# A nanobody against a DUF4440 protein

The starting design is a nanobody whose long CDR3 lays hydrophobic side chains across the target's strands and neighbouring helices. CDR1 and CDR2 sit along the target's stretch from residue 60 to 67. The target is a DUF4440 domain-containing protein from Heligmosomidae, possibly just one domain of it.

Target sequence: METFYSSGNIDKLIEYYHPDAVSVDKGRNIAYGIQGIKQMYSKYFGAYGPTKFEVTDEKYQGTEDYLVLHCRCKMESKIQGAEDVRIVSIWKKHDGKWLVYHEEYSDAT

Starting nanobody: QVQLVESGGGLVQAGGSLRLSCAASGSSFSFPAAGWYRQAPGKERELVAAIFIDGITNYADSVKGRFTISRDNAKNTVYLQMNSLKPEDTAVYYCNFIRLRKMGFPLVLEDYWGKGTPVTVSS

Co-folded model of the target and the binder:
Amino acid sequence: METFYSSGNIDKLIEYYHPDAVSVDKGRNIAYGIQGIKQMYSKYFGAYGPTKFEVTDEKYQGTEDYLVLHCRCKMESKIQGAEDVRIVSIWKKHDGKWLVYHEEYSDAT
Amino acid sequence: QVQLVESGGGLVQAGGSLRLSCAASGSSFSFPAAGWYRQAPGKERELVAAIFIDGITNYADSVKGRFTISRDNAKNTVYLQMNSLKPEDTAVYYCNFIRLRKMGFPLVLEDYWGKGTPVTVSS
Repeated sequence: METFYSSGNIDKLIEYYHPDAVSVDKGRNIAYGIQGIKQMYSKYFGAYGPTKFEVTDEKYQGTEDYLVLHCRCKMESKIQGAEDVRIVSIWKKHDGKWLVYHEEYSDAT
Repeated sequence: QVQLVESGGGLVQAGGSLRLSCAASGSSFSFPAAGWYRQAPGKERELVAAIFIDGITNYADSVKGRFTISRDNAKNTVYLQMNSLKPEDTAVYYCNFIRLRKMGFPLVLEDYWGKGTPVTVSS
């Protein structure tokens, strides 16, 4: 499995996000908007390094302009080890593109 | 890679019917959403109908009651039944599938588009 984050590509990663997006790592961090999300990725890139990533148990709900996903994700980082999280992702259709509007991570216990 | 194969377009008299179909191949991915868009010459592409994996549908006001969208999840295929066709429905019709890209963060929704199938409705 390939690296989750590439060196020097944070500017491309933020293109997937709605300007008002919020990313929540429950009990650890909240990233508000583009600036907060850029800081989050800068931190995670250094802390996790190459990370293997497997999404399961996808359940979708949606309307014309919103899609909601609940899923489970198993991560394996050479630096941080294994993590098992639950994810809520919300995409909002904005100018014909699906942008990440909200994402939330919690421990899958 | 996902490939979309559209069919069912053509020339039809006003008041007639056509059925469009669009199959996604090259992957066994589950698609959260699929739909049909159309574009008439000199106009912007507009949504005609959308259908979500849970069965919820949305229609443009101009086609409500005349068009029906459906999907066969096992075949990764979406259909548009077009009844009571009007000259105003003349356009190139494009199918759209939405895939979840899950190779890392963020989780991303990706649009896939067909090449388009022309529909001409004559008076």

All structures here, and every gain, loss or tie, are computed rather than measured. Residues are numbered sequentially along each chain, not by an antibody scheme. Each round makes swaps in the nanobody and is compared with the baseline, the best design so far.

## The target's 63–64 loop and the middle of CDR3

Round 1: what does N58L/R99K do? Binder N58 grazes target T63 and E64, and R99 has no steady partner.

Prediction: Binding is stronger, and this becomes the baseline. L58 packs on target T63, while K99 still holds nothing. Leucine may suit the threonine's methyl group, though neither swap is tested alone.

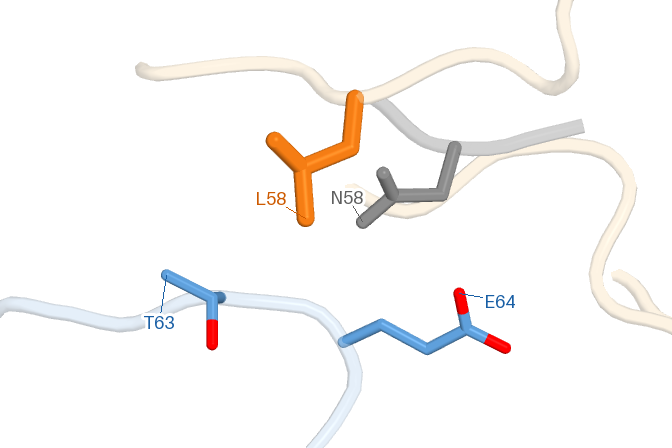
N58L beside target T63 and E64, with the old side chain gray, the new one orange and target residues blue. These views use one predicted model apiece and draw its polar contacts as dashes; a bond that most other predictions lack is treated as absent in the text.

Round 2: how does K102T/M103L/G104F fare? Binder K102 touches target V55 and forms a salt bridge with E58, M103 rests on E2, and G104 brushes T3 and F53.

Prediction: It ranks far lower. T102 loses the bridge, L103 reaches target F4, L13 and Y16, and F104 settles among Y44, F45, Y48 and F53. Binder F105 leaves target C73 and I87, so the added ring may displace its neighbour.

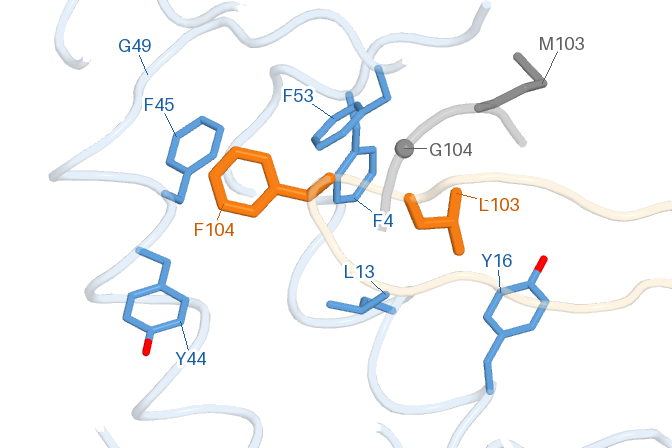
G104F and M103L among target F4, L13, Y16, Y44, F45 and F53.

Round 3: what about A33R/K102Q? Binder A33 hardly reaches target L67, and K102 has its E58 salt bridge and V55 contact.

Prediction: The pair is expected to help and joins the baseline. R33 hydrogen-bonds to the backbone of target T63 and E64, a plausible use of arginine's reach. Q102 keeps V55 without the bridge, and binder D111 now pairs with target K93.

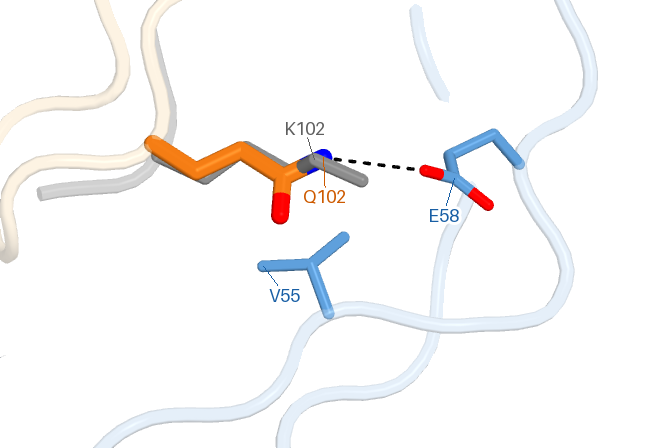
K102Q near target V55 and E58.

## CDR3 on the strands and helices

Round 4: what follows from L107I/L109Y? Binder L107 lies on target I87 and W91, with a backbone hydrogen bond to W91. L109 lies against L67, W91 and W98.

Prediction: Binding is much weaker. I107 trades target I87 for V55 and L69, and Y109 adds Y60, but binder L100 loses target L69 and W91. The new shapes may disrupt how the loop's hydrophobic side chains fit together.

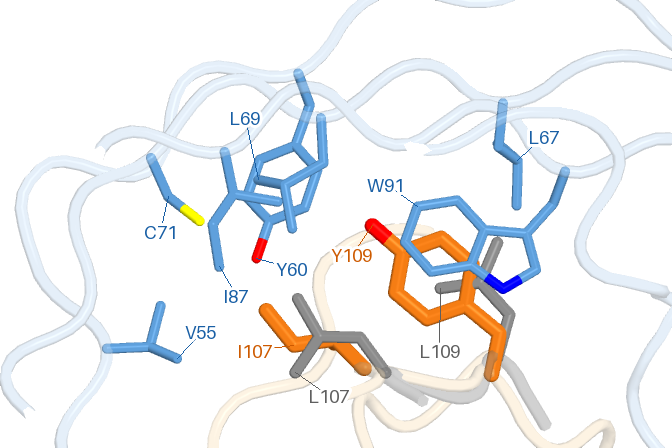
L107I and L109Y against target Y60, L67, L69, I87 and W91.

Round 5: and F52Y/L107D/L109I? Alongside those same leucines, this changes binder F52, which covers target Y60, Q61, G62 and L67.

Prediction: The design ranks far lower. Y52 loses target Y60, I109 keeps its partners, and D107 retains only the backbone bond. Putting a charge on a hydrophobic surface is the likeliest cost.

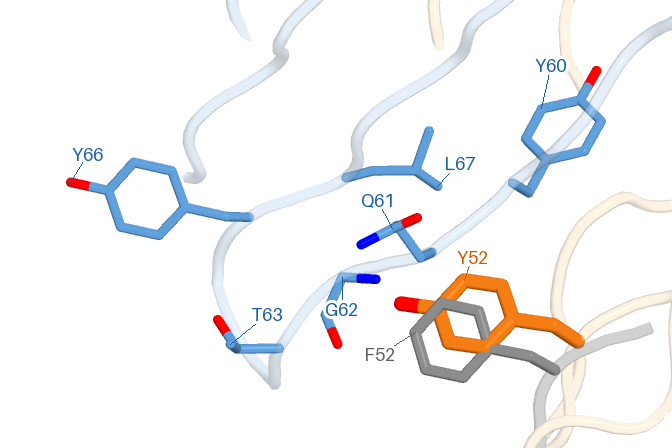
F52Y beside target Y60, Q61, G62 and L67.

Round 6: what comes of S30G/M103L? Binder S30 has no lasting contact, and M103 now only skims target E2.

Prediction: The rank is about level, so the baseline stays. G30 remains free and L103 packs on target L13 and Y16. Binder P106 loses target Y16 and V100, which may offset the gain.

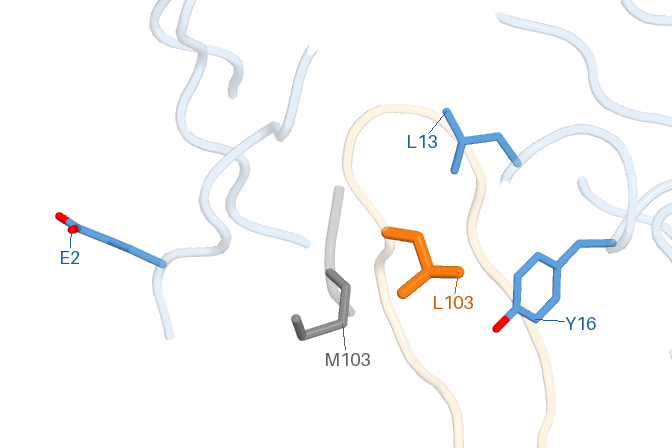
M103L with target E2, L13 and Y16.

Round 7: where does F105K/L107G/D111I lead? Binder F105 sits among target C73, M75, I87 and Y105, and L107 on I87 and W91. D111 pairs with K93 and hydrogen-bonds to W98.

Prediction: These swaps are expected to hurt badly. K105 lies among target Y44, F53, M75 and Y105, G107 scarcely touches anything, and I111 loses the salt bridge. Burying a charge while removing hydrophobic bulk probably costs the most.

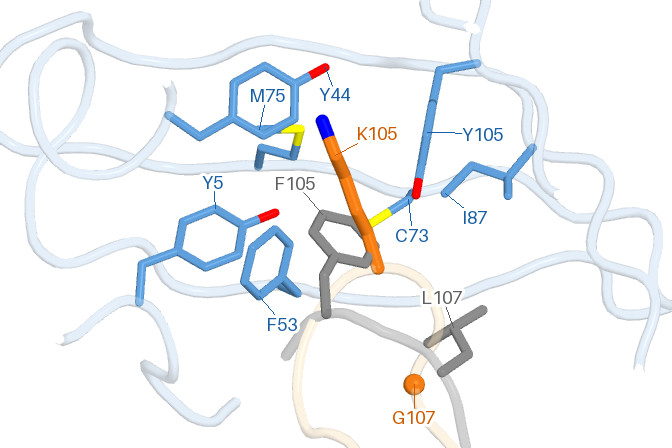
F105K and L107G near target Y44, F53, M75, I87 and Y105.

Round 8: what does G104V/F105S bring? Binder G104 grazes target E2 and F53, while F105 occupies the hydrophobic pocket just described.

Prediction: Binding is weaker. V104 touches target T51, and S105 hydrogen-bonds to Y41 but leaves C73, M75, I87 and Y105. Polar bonds seem a poor substitute for the ring, though the valine may share the blame.

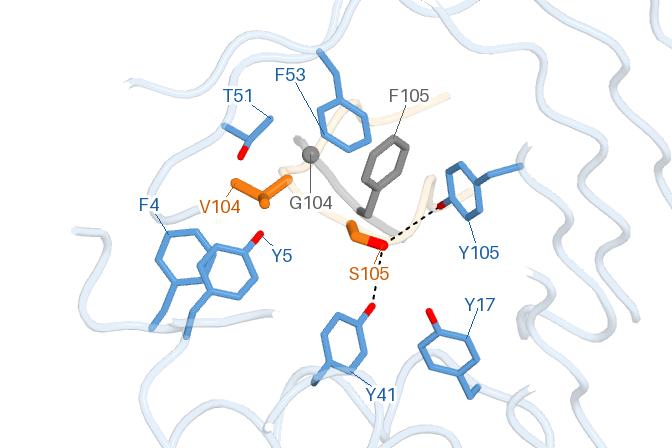
F105S and G104V near target Y41, T51, F53 and Y105.

Round 9: how does Q102I/P106A compare? Binder Q102 touches target V55, and P106 touches Y16, Y17 and V100.

Prediction: There is little change, and the baseline holds. I102 adds target E2 and F53, while A106 sits on L13 and Y17. Either both positions are tolerant or their effects cancel.

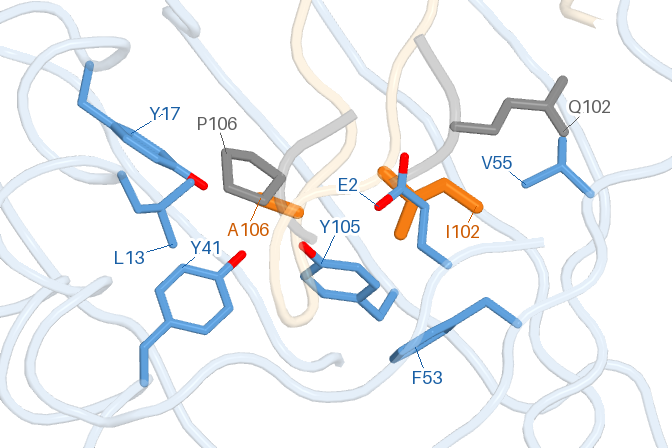
P106A and Q102I with target E2, L13, Y17, F53 and V55.

Round 10: what happens with Q102L/D111Y? Binder Q102 rests on target V55, and D111 bonds to K93 and W98.

Prediction: It ranks much lower. L102 adds target F53, and Y111 lies on K97 and W98 without the polar bonds. Since the similar isoleucine at 102 appears tolerated, suspicion falls on the bulky tyrosine.

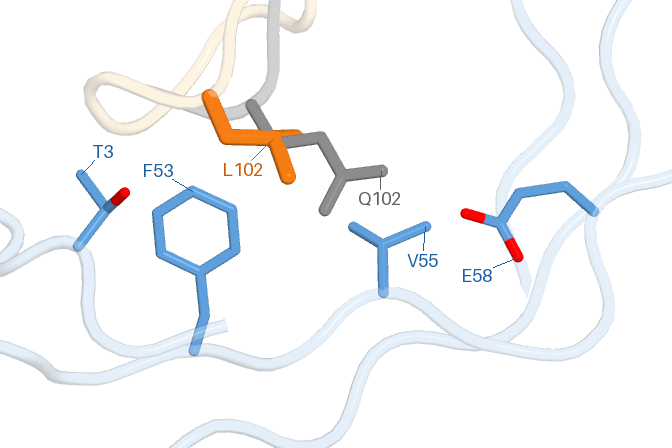
Q102L near target F53, V55 and E58.

## Target E58 and Y60, and the flanks of CDR3

Round 11: what is the effect of I53R/V108P? Binder I53 barely reaches target Y60, and V108 rests on Y16.

Prediction: The design binds more weakly in the model. R53 gains a salt bridge with target E58 and P108 keeps Y16, but binder L107 stops packing on target W91. Proline may distort the backbone there and outweigh the bridge.

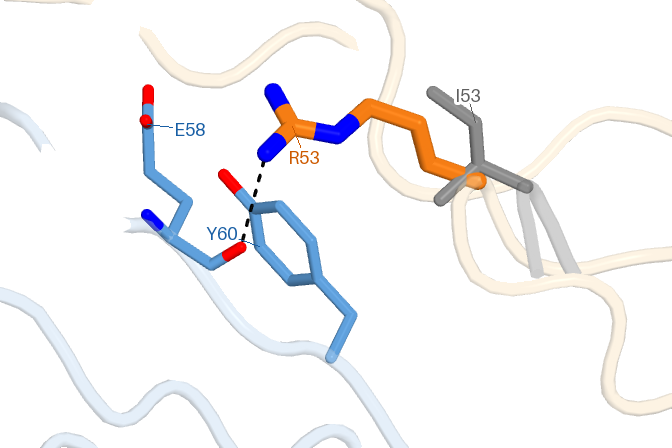
I53R with target E58 and Y60.

Round 12: how about R33M/Q102Y/L109Q? Binder R33 holds the backbone of target T63 and E64, Q102 touches V55, and L109 lies against L67, W91 and W98.

Prediction: The rank falls steeply. The model cannot place the nanobody reliably, so no new contacts can be trusted. Removing both a polar anchor and a hydrophobic one could explain this.

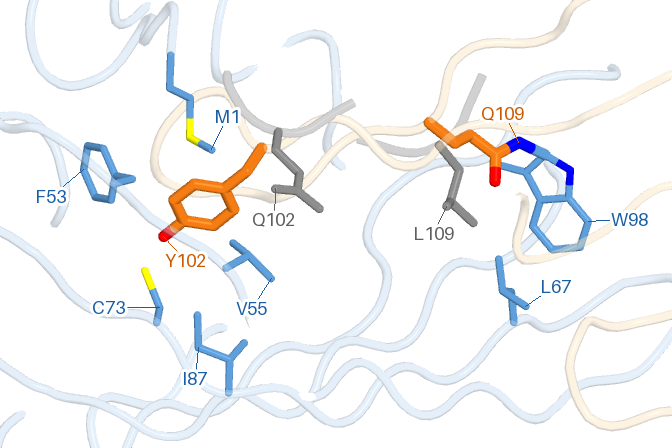
Q102Y and L109Q with target F53, V55, L67 and W98.

Round 13: what does I53K/D54N/M103L do? Binder I53 and D54 only brush target Y60, and M103 skims E2.

Prediction: The model expects tighter binding, and all three swaps enter the baseline. K53 forms a salt bridge with target E58, N54 hydrogen-bonds to the Y60 backbone, and L103 packs on L13 and Y16. Because M103L came out level alongside S30G, the CDR2 pair is the likelier source, offering a positive charge near E58 and removing a negative one.

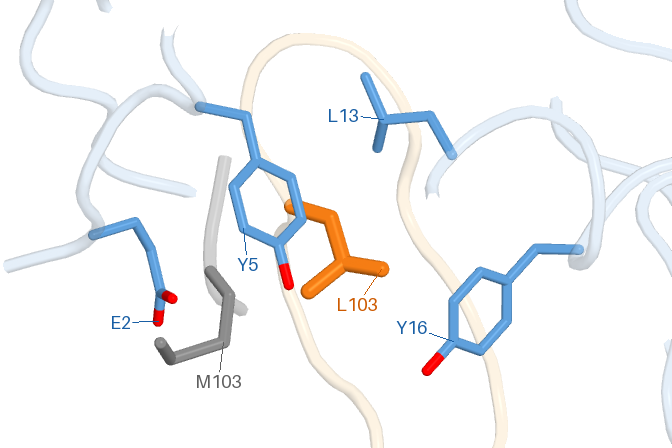
M103L near target E2, L13 and Y16.

Round 14: what of F52Q/D111R? Binder F52 covers target Y60, Q61, G62 and L67, and D111 bonds to K93 and W98.

Prediction: Binding is far weaker. Q52 hardly touches the ring's old partners, and R111 brings a positive charge close to target K93. Lost packing and repulsion may both contribute.

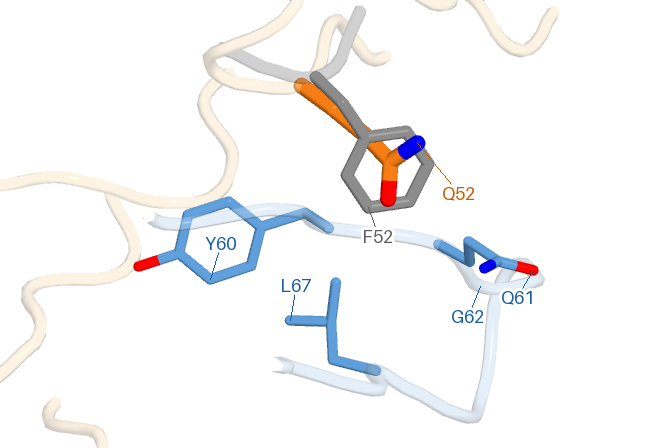
F52Q beside target Y60, Q61, G62 and L67.

Round 15: how does P32K/L109P turn out? Binder P32 rests on target Y60, and L109 on L67, W91 and W98.

Prediction: The pair is expected to hurt greatly. K32 gains a salt bridge with target E58, and P109 keeps the leucine's partners, so the contacts explain little. Removing one proline and adding another may alter the shapes both loops prefer.

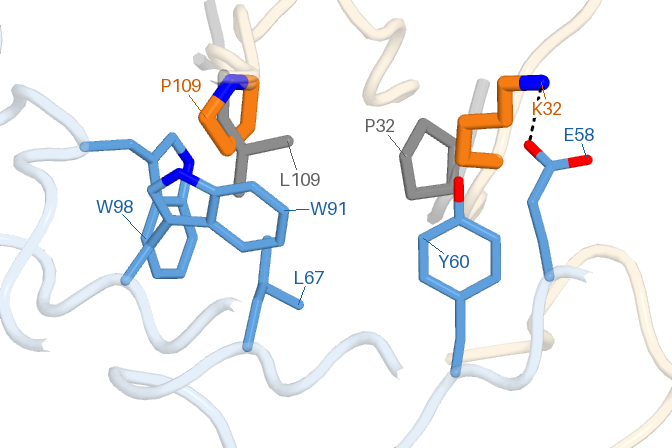
L109P and P32K with target E58, Y60, L67, W91 and W98.

Round 16: what results from Q102I/D111A? Binder Q102 now lies on target F53, and D111 still bonds to K93 and W98.

Prediction: It roughly ties, leaving the baseline in place. I102 adds target V55, A111 gives up the polar bonds, and binder Y37 hydrogen-bonds to target K93 instead. The bridge looks dispensable, so earlier losses involving 111 may reflect larger side chains or the accompanying swaps.

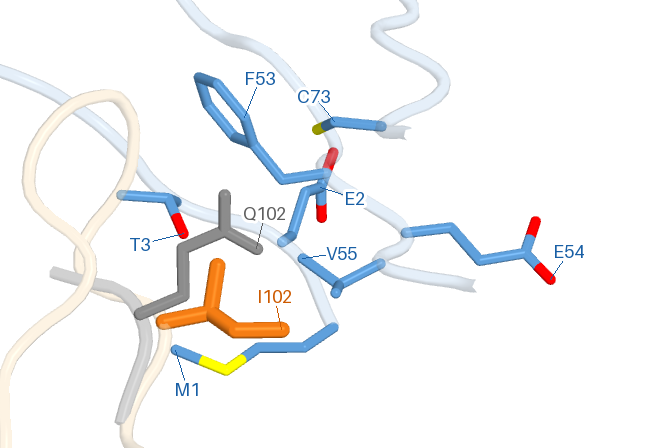
Q102I near target E2, F53 and V55.

Round 17: what does N54I/Q102Y/G104Y change? Binder N54 bonds to the target Y60 backbone, Q102 touches F53, and G104 grazes T3, F4 and F53.

Prediction: The design ranks far lower. I54 loses the hydrogen bond, Y102 shifts to target V55, and Y104 finds little to hold. The swaps seem to add bulk without useful packing.

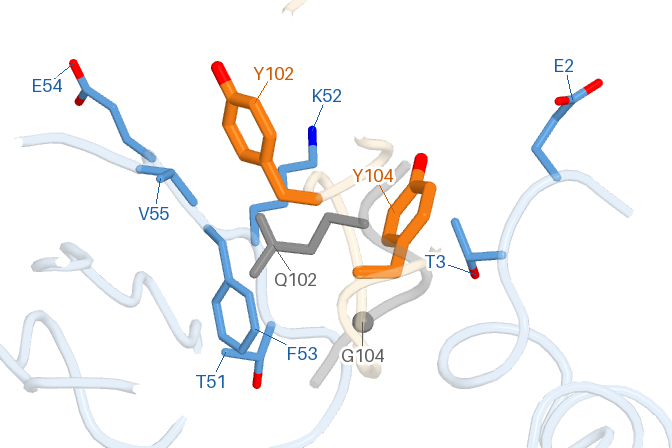
G104Y and Q102Y near target E2, T51, F53 and V55.

Round 18: and P32I/G104L? Binder P32 rests on target Y60, while G104 makes only glancing contact.

Prediction: Binding is much weaker. I32 keeps target Y60 and L104 reaches F45 and T51, but binder R33 loses its hold on target T63 and E64. The proline may position R33, and the glycine may let CDR3 turn.

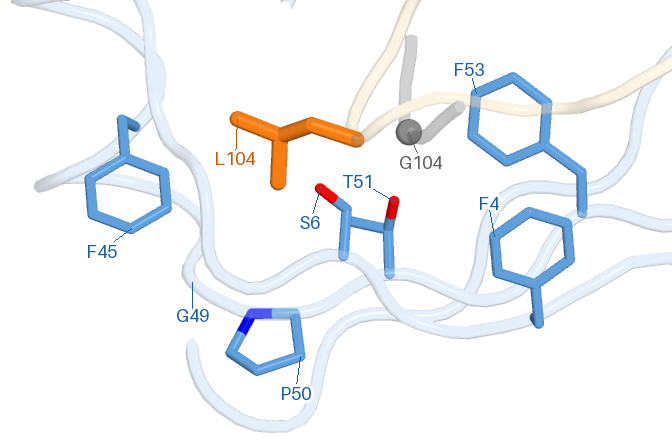
G104L among target F4, F45, T51 and F53.

## What this target wants

The best design comes from round 13 and carries A33R/I53K/D54N/N58L/R99K/K102Q/M103L. It ranks far above the start, with a confidently modelled interface.

Its sequence: QVQLVESGGGLVQAGGSLRLSCAASGSSFSFPRAGWYRQAPGKERELVAAIFKNGITLYADSVKGRFTISRDNAKNTVYLQMNSLKPEDTAVYYCNFIKLRQLGFPLVLEDYWGKGTPVTVSS

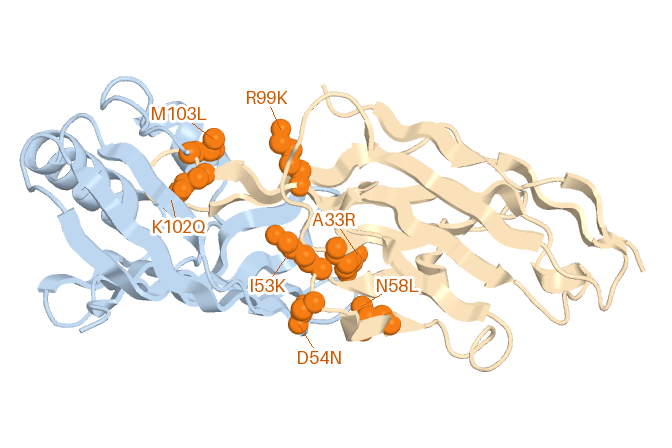
The whole complex, with the target pale blue, the binder pale orange and side chains that differ from the start as orange spheres.

The predictions favor a hydrophobic CDR3. Binder F105 supplies a ring among target Y41, Y44, Y48, F53 and M75, while L107 and L109 cover target I87, W91, L67 and W98. Binder F52 gives flat cover over target Y60 to G62, with L58 nearby on target T63.

Around that core they favor well-placed polar groups: binder R33 for the backbone of target T63 and E64, K53 for target E58, and N54 for the target Y60 backbone. Binder position 102 appears to accept glutamine or isoleucine, and 111 aspartate or alanine.

They disfavor polar or charged residues at binder 105 and 107, replacing F52, L109, P32 or G104, proline at 108, and large side chains at 111. Every swap came with others, so these preferences are inferences from combinations.